# Fitting a minibinder to a Fusobacterium YjcQ family protein

This site on a YjcQ family protein from Fusobacterium posed a problem of mixed chemistry: aromatic and aliphatic side chains lay among amides and charges, spread over helices and loops. Burying greasy surface is favorable, but burying a polar group without a partner has a cost. All the complexes here were modeled, so structures and binding outcomes alike are predictions, not measurements.

The target sequence: MKDYFVSMYQILKLIEYCSHQDRFDYSLFEEDNLQISDKELKIILKNILNEELITGIILFPNLDGFKAVSPQLTTKGYEYLAENSSMKKAYKIAKEIKGWFPGF

The starting binder, a 74-residue minibinder: NEKELEMLEAFISVFKVILKDQKKKAEEKGEKEIAAAIEDALQTIDNTPVEDMSYDDPLYMYKRLMKVIKRARQ

Predicted starting complex, target first:
């Protein structure tokens, strides 16, 4: 089974990436890209929302999937990425890349 | 260690997803040089075992891509 915090990192970074794009591309969150099922994605998104790490994601109550309405990381979401020990090095490199090419 | 390798794999995976999306956008704009440079980066990643990579590889590839992008759009 894929590590939960690895998946959380990927989801948070993709949401951040999408927040800088003109349109939210749901296909970026498909199983082929994340190596988790739609059911696992929903569980992790629910936890991310409960921890207030993002805004603008609405989970469907009965369908797998979600609605994106101008999604963004919160200050708490950015702090989570920066301070989580397993994510810290990846966050630093991703931040440098983002500074050179908006949208990463 | 195993955890560090798993995190590197996740970082590389996100980097690839973003590169594929940016390649598609470059193709839609007719920016063939940019799309080709992104494809070269994707092929390099696909042909390199993750145990032979570090965080410096996507950083280096990104810096090279930015030079191509700036030149193509000057």
């Amino acid at each position: 089974m894929k590590d939960y915090f690895v998946s959380m990192y990927q989801i948070l970074k993709l949401i951040e990436y999408c927040s800088h794009q003109d349109r939210f591309d749901y296909s970026l969150f498909e199983e082929d890209n994340l190596q988790i099922s739609d059911k696992e994605l929903k569980i992790i998104l629910k936890n991310i929302l409960n921890e207030e790490l993002i805004t603008g994601i609405i989970l469907f109550p009965n369908l797998d999937g979600f609605k994106a309405v101008s999604p963004q990381l919160t200050t708490k979401g950015y702090e989570y990425l920066a301070e989580n020990s397993s994510m810290k090095k990846a966050y630093k490199i991703a931040k440098e890349i983002k500074g050179w090419f908006p949208g990463f | 260690n195993e955890k560090e390798l798993e995190m590197l794999e996740a970082f590389i995976s996100v980097f690839k997803v973003i590169l594929k999306d940016q390649k598609k956008k470059a193709e839609e704009k007719g920016e063939k040089e940019i799309a080709a440079a992104i494809e070269d980066a994707l092929q390099t990643i696909d042909n390199t075992p993750v145990e032979d990579m570090s965080y410096d590889d996507p950083l280096y590839m990104y810096k090279r891509l930015m030079k191509v992008i700036k030149r193509a759009r000057q």

Each design was made from the best so far, the incumbent, and compared with it. The starting binder had no reliable modeled position on the target.

## The binder's first helix and its neighbors

Computationally, the binder carrying p.Lys3Phe and p.Ile69Met, in the first and third helices, bound less well than the incumbent. Neither version docked convincingly, so there were no contacts to explain the difference.

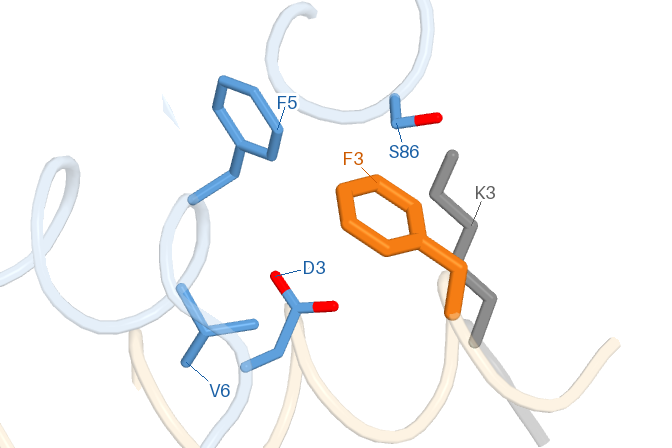
The p.Lys3Phe replacement with target Asp3, Phe5, Val6 and Ser86; old side chains are gray, new ones orange and target residues blue. Each close-up shows one of several predicted models, with close polar atoms joined by dashes; some don't hold up in repeat predictions, and the text doesn't count them.

Following p.Phe15Tyr, the complex showed improved predicted binding, and this design became the incumbent. A credible pose emerged, with the new first-helix tyrosine grazing the target's Lys13. Its hydroxyl may have suited a partly exposed position, though so light a contact hardly explained the gain.

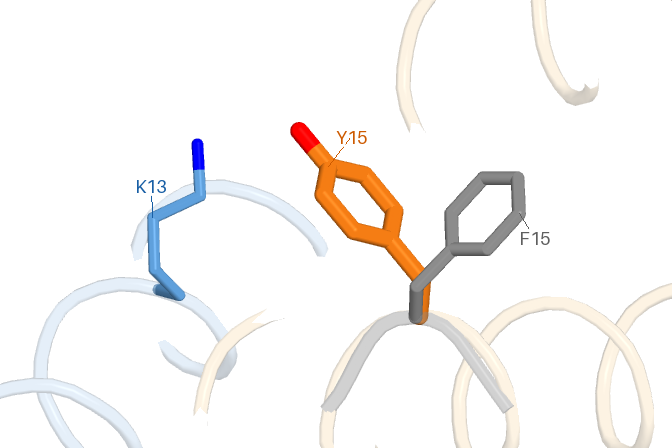
The p.Phe15Tyr replacement with target Lys13, the old binder laid onto the new pose.

When p.Leu8Arg and p.Val50Lys were introduced, the modeled complex was about as tight as before, and neither was kept. Arginine brushed the target's Met87 as leucine had, while loop position 50 stayed out of contact. The pose shifted, trading binder Met61's contact with target Trp100 for packing on target Tyr91.

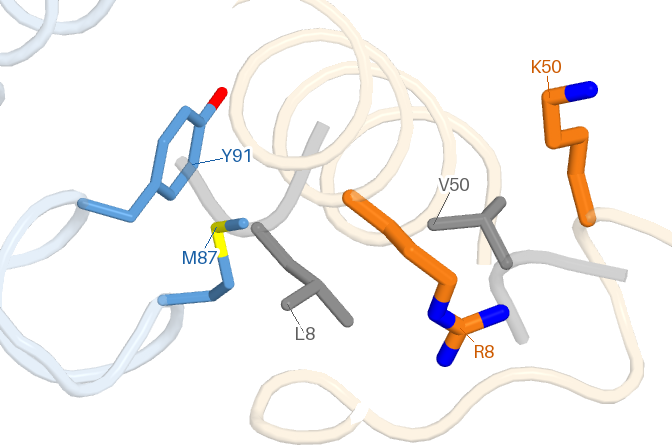
The p.Leu8Arg and p.Val50Lys replacements with target Met87 and Tyr91.

After p.Phe11Trp and p.Tyr62Asn, predicted binding was better than the incumbent's, and both were carried forward. In a shifted pose, the larger ring at 11 kept the target's Tyr9 and exchanged its Met87 for Phe104. Position 62, in the third helix, made no lasting contact either way. This design alone could not apportion the credit.

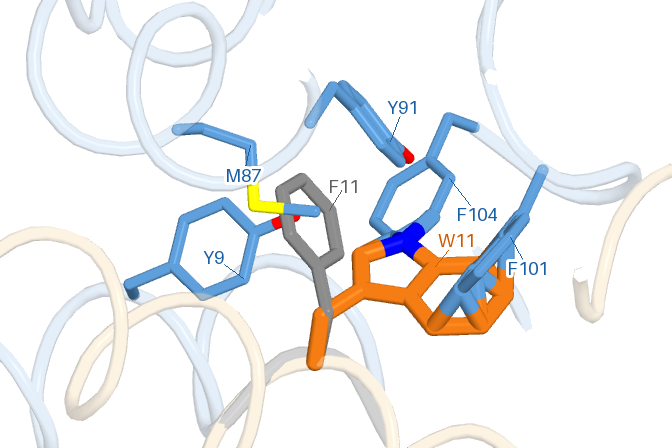
The p.Phe11Trp replacement with target Tyr9, Met87, Tyr91, Phe101 and Phe104.

The binder carrying p.Leu5Lys was computed to bind less well than the incumbent. Neither side chain steadily touched the target. Binder Tyr55 and Leu59 gained packing, but binder Met7 lost the target's Val6, suggesting an indirect effect on how the first helix sat.

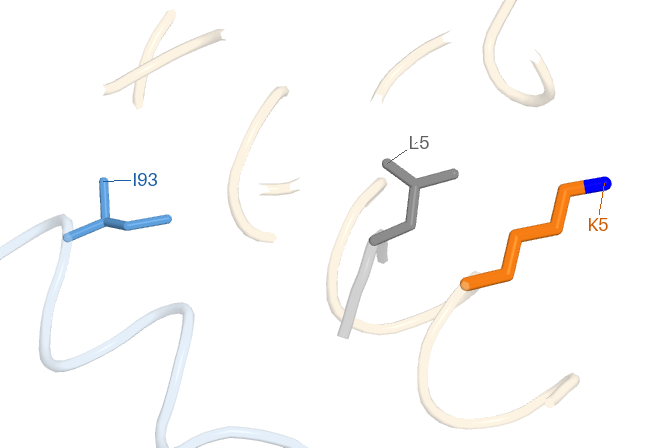
The p.Leu5Lys replacement with target Ile93.

Following p.Glu4Lys, the complex showed severely impaired predicted binding. The glutamate had only skimmed the target's Ser86, yet with lysine no reliable pose remained. Losing an acid near a helix's amino end, where negative charge is stabilizing, may have mattered more than that contact.

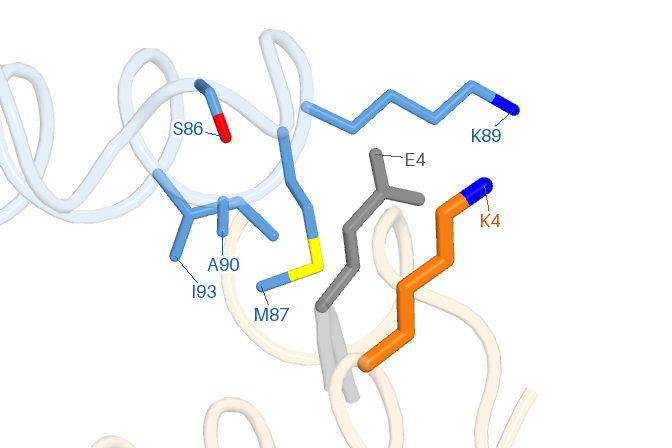
The p.Glu4Lys replacement with target Ser86, Met87, Lys89, Ala90 and Ile93.

## Along the target's helical face

When p.Val14Ala and p.Tyr60Asp were introduced, the modeled complex was far weaker and lost its defined pose. Binder Val14 had rested against the target's Gln10 and Leu14, which alanine would struggle to reach. Binder Tyr60 had no regular target partner, but a charge there could have disturbed the fold.

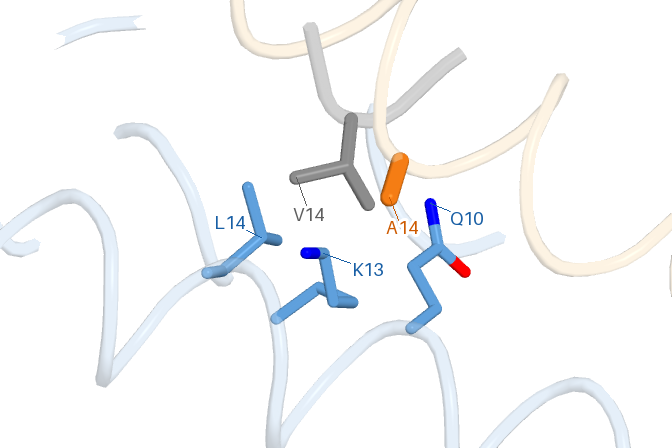
The p.Val14Ala replacement with target Gln10, Lys13 and Leu14.

After p.Trp11Met, p.Ile18Asn, p.Gln22Phe and p.Ser54Glu, predicted binding was far worse than the incumbent's, with no dependable pose. Binder Trp11 had packed on target Tyr9 and Phe104, binder Ile18 on target Tyr17, and binder Gln22 had hydrogen-bonded to target Tyr17 and Gln21. Only loop position 54 had been uninvolved, so several losses probably compounded.

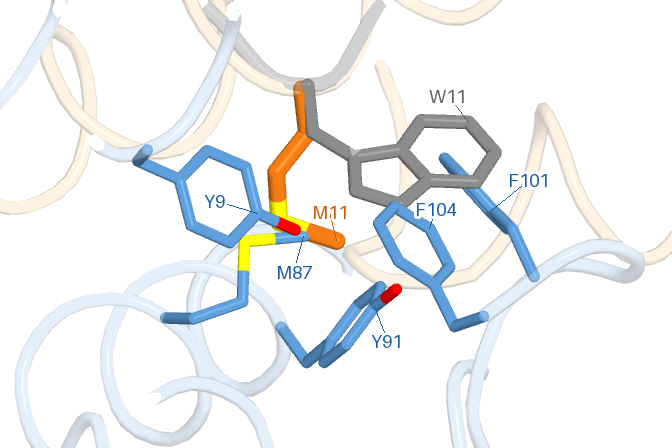
The p.Trp11Met replacement with target Tyr9, Met87, Tyr91, Phe101 and Phe104, the variant laid onto the earlier pose.

Computationally, the binder carrying p.Leu8Trp bound less well than the incumbent. Tryptophan pressed on the target's Ala90, which leucine had only grazed, but binder Met7 again lost target Val6. The bulky ring may have nudged the helix out of place.

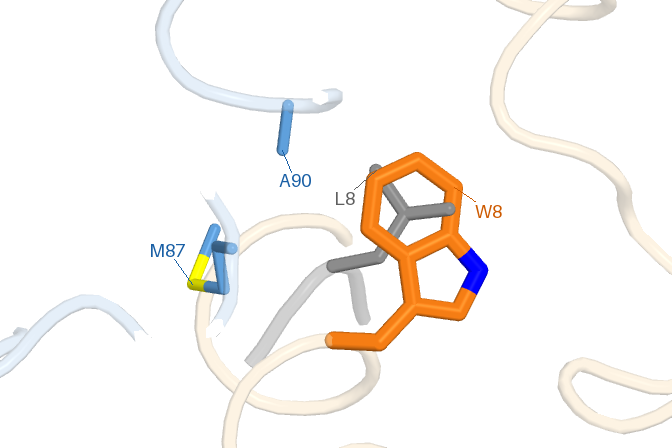
The p.Leu8Trp replacement with target Met87 and Ala90.

Following p.Glu4Leu, p.Asp21Met, p.Gln22Arg and p.Lys25Phe, predicted binding was badly impaired and the pose became uncertain. Binder Asp21 and Gln22 had hydrogen-bonded to target Tyr17, and binder Gln22 and Lys25 to target Gln21. Dismantling that network was a plausible cause, though the acid at position 4 was also gone.

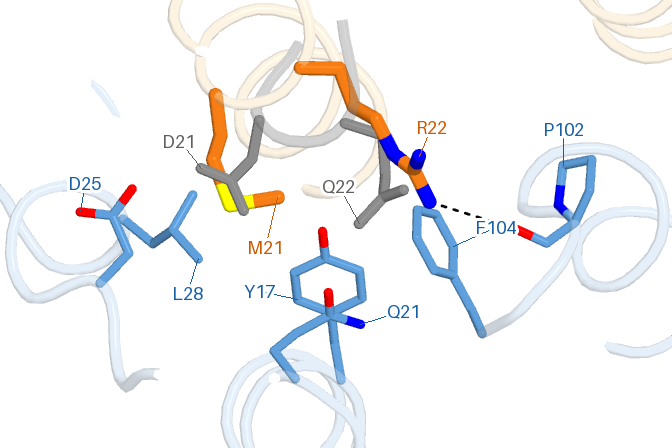
The p.Asp21Met and p.Gln22Arg replacements with target Tyr17, Gln21, Asp25, Leu28 and Phe104.

When p.Trp11Phe was introduced, the modeled complex was tighter, making this the incumbent. The smaller ring kept the target's Tyr9 and gave up its Phe104 to nestle against Ala90, Ile93, Ala94 and Ile97, apparently a snugger fit. Restoring phenylalanine also isolated p.Tyr62Asn as the source of the earlier paired gain.

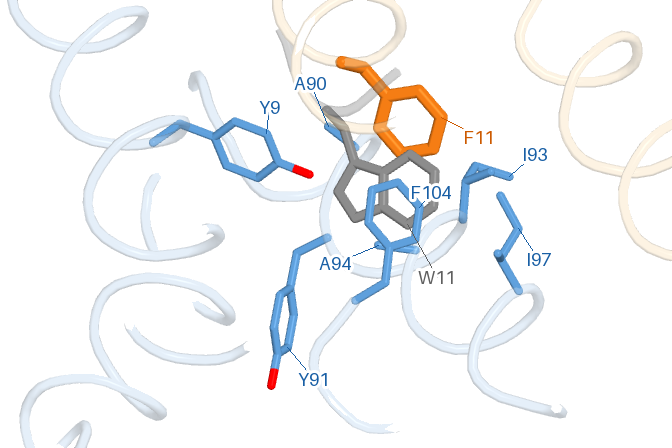
The p.Trp11Phe replacement with target Tyr9, Ala90, Ile93, Ala94, Ile97 and Phe104.

## The third helix and the target's aromatic loop

After p.Ile69Val, predicted binding was better than the incumbent's, and valine stayed. Neither residue held a steady target contact, but binder Val14 gained packing on target Lys13 and Leu14. Trimming a methyl group may have let the binder settle differently.

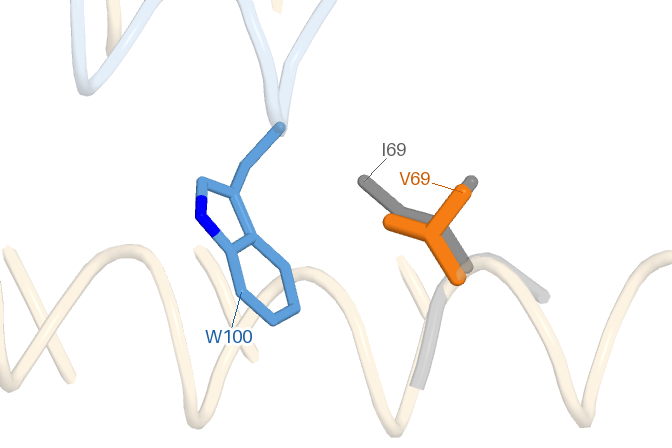
The p.Ile69Val replacement with target Trp100.

The binder carrying p.Pro58Met was predicted to bind far less well than the incumbent. Proline's light touch on the target's Ile97 vanished, and binder Met7, Phe11 and Val14 lost target Val6, Tyr9 and Lys13, respectively. Proline's rigidity perhaps shaped the third helix in a way that supported the first.

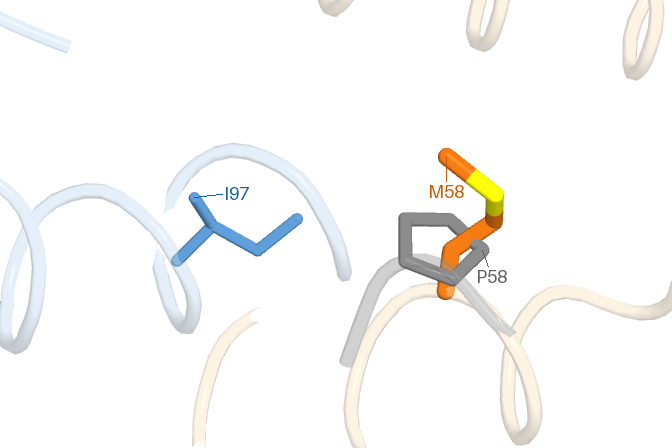
The p.Pro58Met replacement with target Ile97.

Following p.Phe11Met, p.Val14Ile, p.Gln22Val and p.Leu59Ser, the complex showed greatly impaired predicted binding. In a shifted pose, methionine lost the target's Ile93, Ala94 and Ile97, and isoleucine lost its Lys13. Valine could not hydrogen-bond to target Tyr17, and serine abandoned leucine's packing on target Ile93 and Glu96. New contacts elsewhere evidently did not compensate.

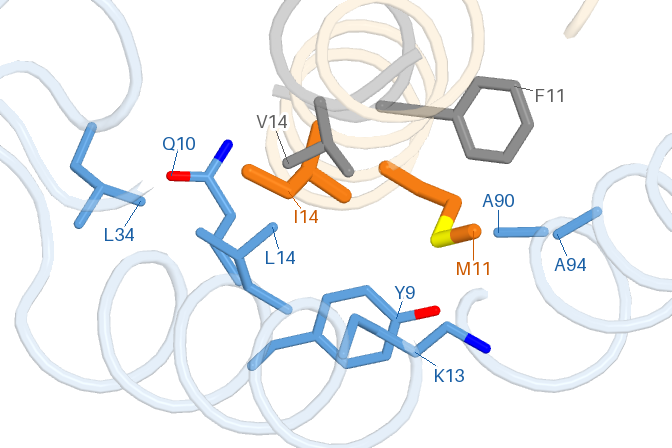
The p.Phe11Met and p.Val14Ile replacements with target Tyr9, Gln10, Lys13, Leu14, Ala90 and Ala94.

When p.Asn62Met was introduced, the modeled complex was far weaker. Methionine kept packing on the target's Ile97 and reached its Phe101 and Phe104, but forfeited asparagine's hydrogen bond to the Ile97 backbone. Since tyrosine had also fared worse, this position seemed to need a compact polar partner for the target's main chain.

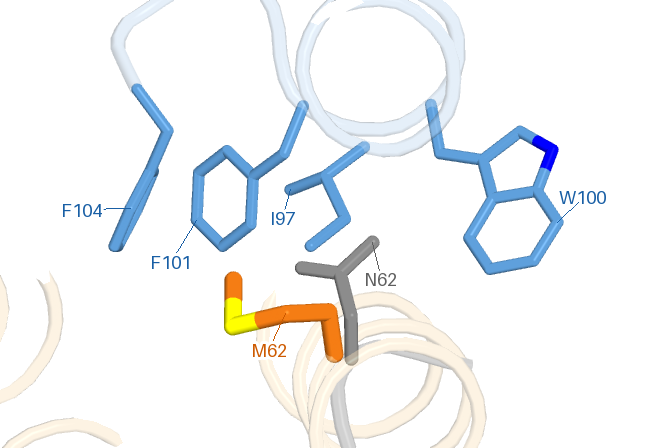
The p.Asn62Met replacement with target Ile97, Trp100, Phe101 and Phe104.

## The rim of the first helix

After p.Ser13Leu, p.Leu19Ile, p.Asp21Ile and p.Gln22Leu, predicted binding was far worse than the incumbent's, and docking became unreliable. Binder Leu19 had merely brushed target Phe101. The other replacements removed hydrogen bonds, from binder Ser13 to the target's Asn33 backbone and from binder Asp21 and Gln22 to target Tyr17, possibly stranding its hydroxyl.

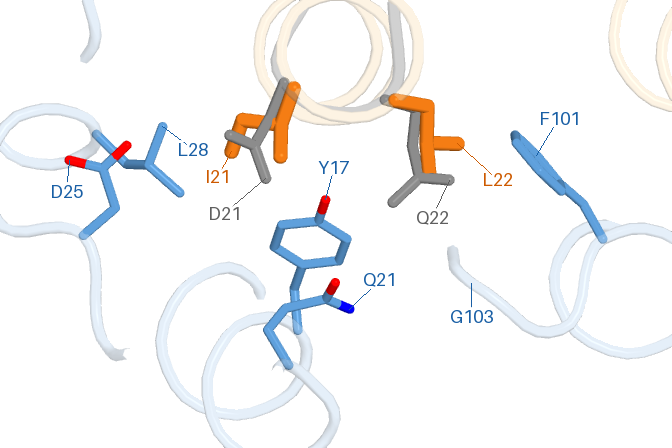
The p.Gln22Leu and p.Asp21Ile replacements with target Tyr17, Gln21, Asp25, Leu28 and Phe101, the variant laid onto the earlier pose.

Computationally, the binder carrying p.Asn1Ser, p.Ala10Gly, p.Ser13Ile and p.Lys24Arg bound better than the incumbent, and all were kept. Position 1 remained out of contact, and glycine loosened alanine's hold on target Val6 and Gln10. Isoleucine traded serine's hydrogen bond for packing on target Gln10, Leu34 and Gln35. Arginine formed a salt bridge with target Asp25, which lysine had scarcely reached. Those last two looked helpful, but neither was tested alone.

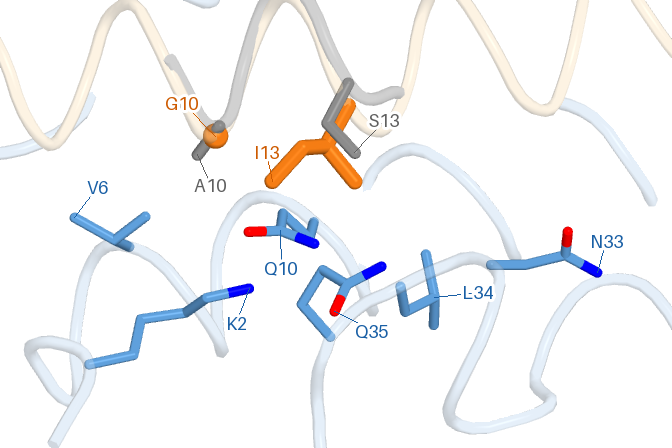
The p.Ser13Ile and p.Ala10Gly replacements with target Val6, Gln10, Asn33, Leu34 and Gln35.

## What this target wants from a binder

That last design was the best overall, with a confidently modeled interface and far better predicted binding than the start.

Its sequence: SEKELEMLEGFIIVYKVILKDQKRKAEEKGEKEIAAAIEDALQTIDNTPVEDMSYDDPLYMNKRLMKVVKRARQ

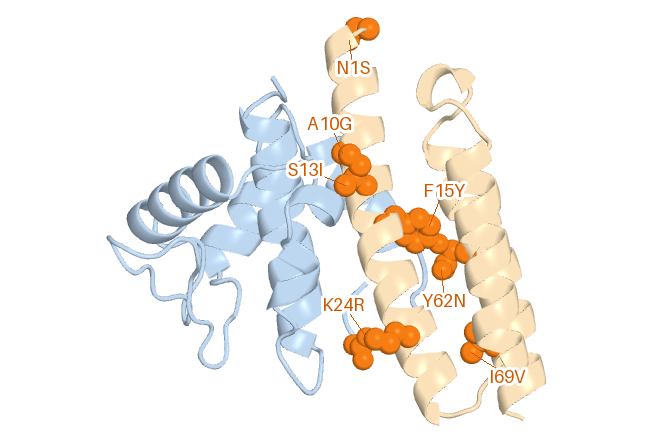
The final complex, target pale blue and binder pale orange, with side chains that differ from the start as orange spheres.

The predictions favored a hydrophobic stripe along the binder's first helix: Met7, Ile13, Val14, Tyr15, Val17 and Ile18, with Phe11 lodged between the target's Tyr9 and its helix from Ala90 to Ile97. Phenylalanine suited that pocket better than tryptophan. On the third helix, binder Tyr55 and Leu59 covered target Ile93, while binder Leu65, Met66 and Val69 gathered around target Trp100.

The favored polar groups had specific partners. Binder Asn62 ended up hydrogen-bonded to the target's Trp100 and Lys98 backbone. Binder Asp21 and Gln22 engaged target Tyr17, binder Lys25 met target Gln21, and binder Arg24 paired with target Asp25.

The models argued against large hydrophobic residues at binder position 62, tryptophan at 8, lysine at 4 or 5, and methionine in place of Pro58. Every design that replaced Gln22 also fared far worse, though always with other changes. Extra greasy contact was not favored when it came at the cost of a well-placed neighbor or, at position 62, a backbone hydrogen bond.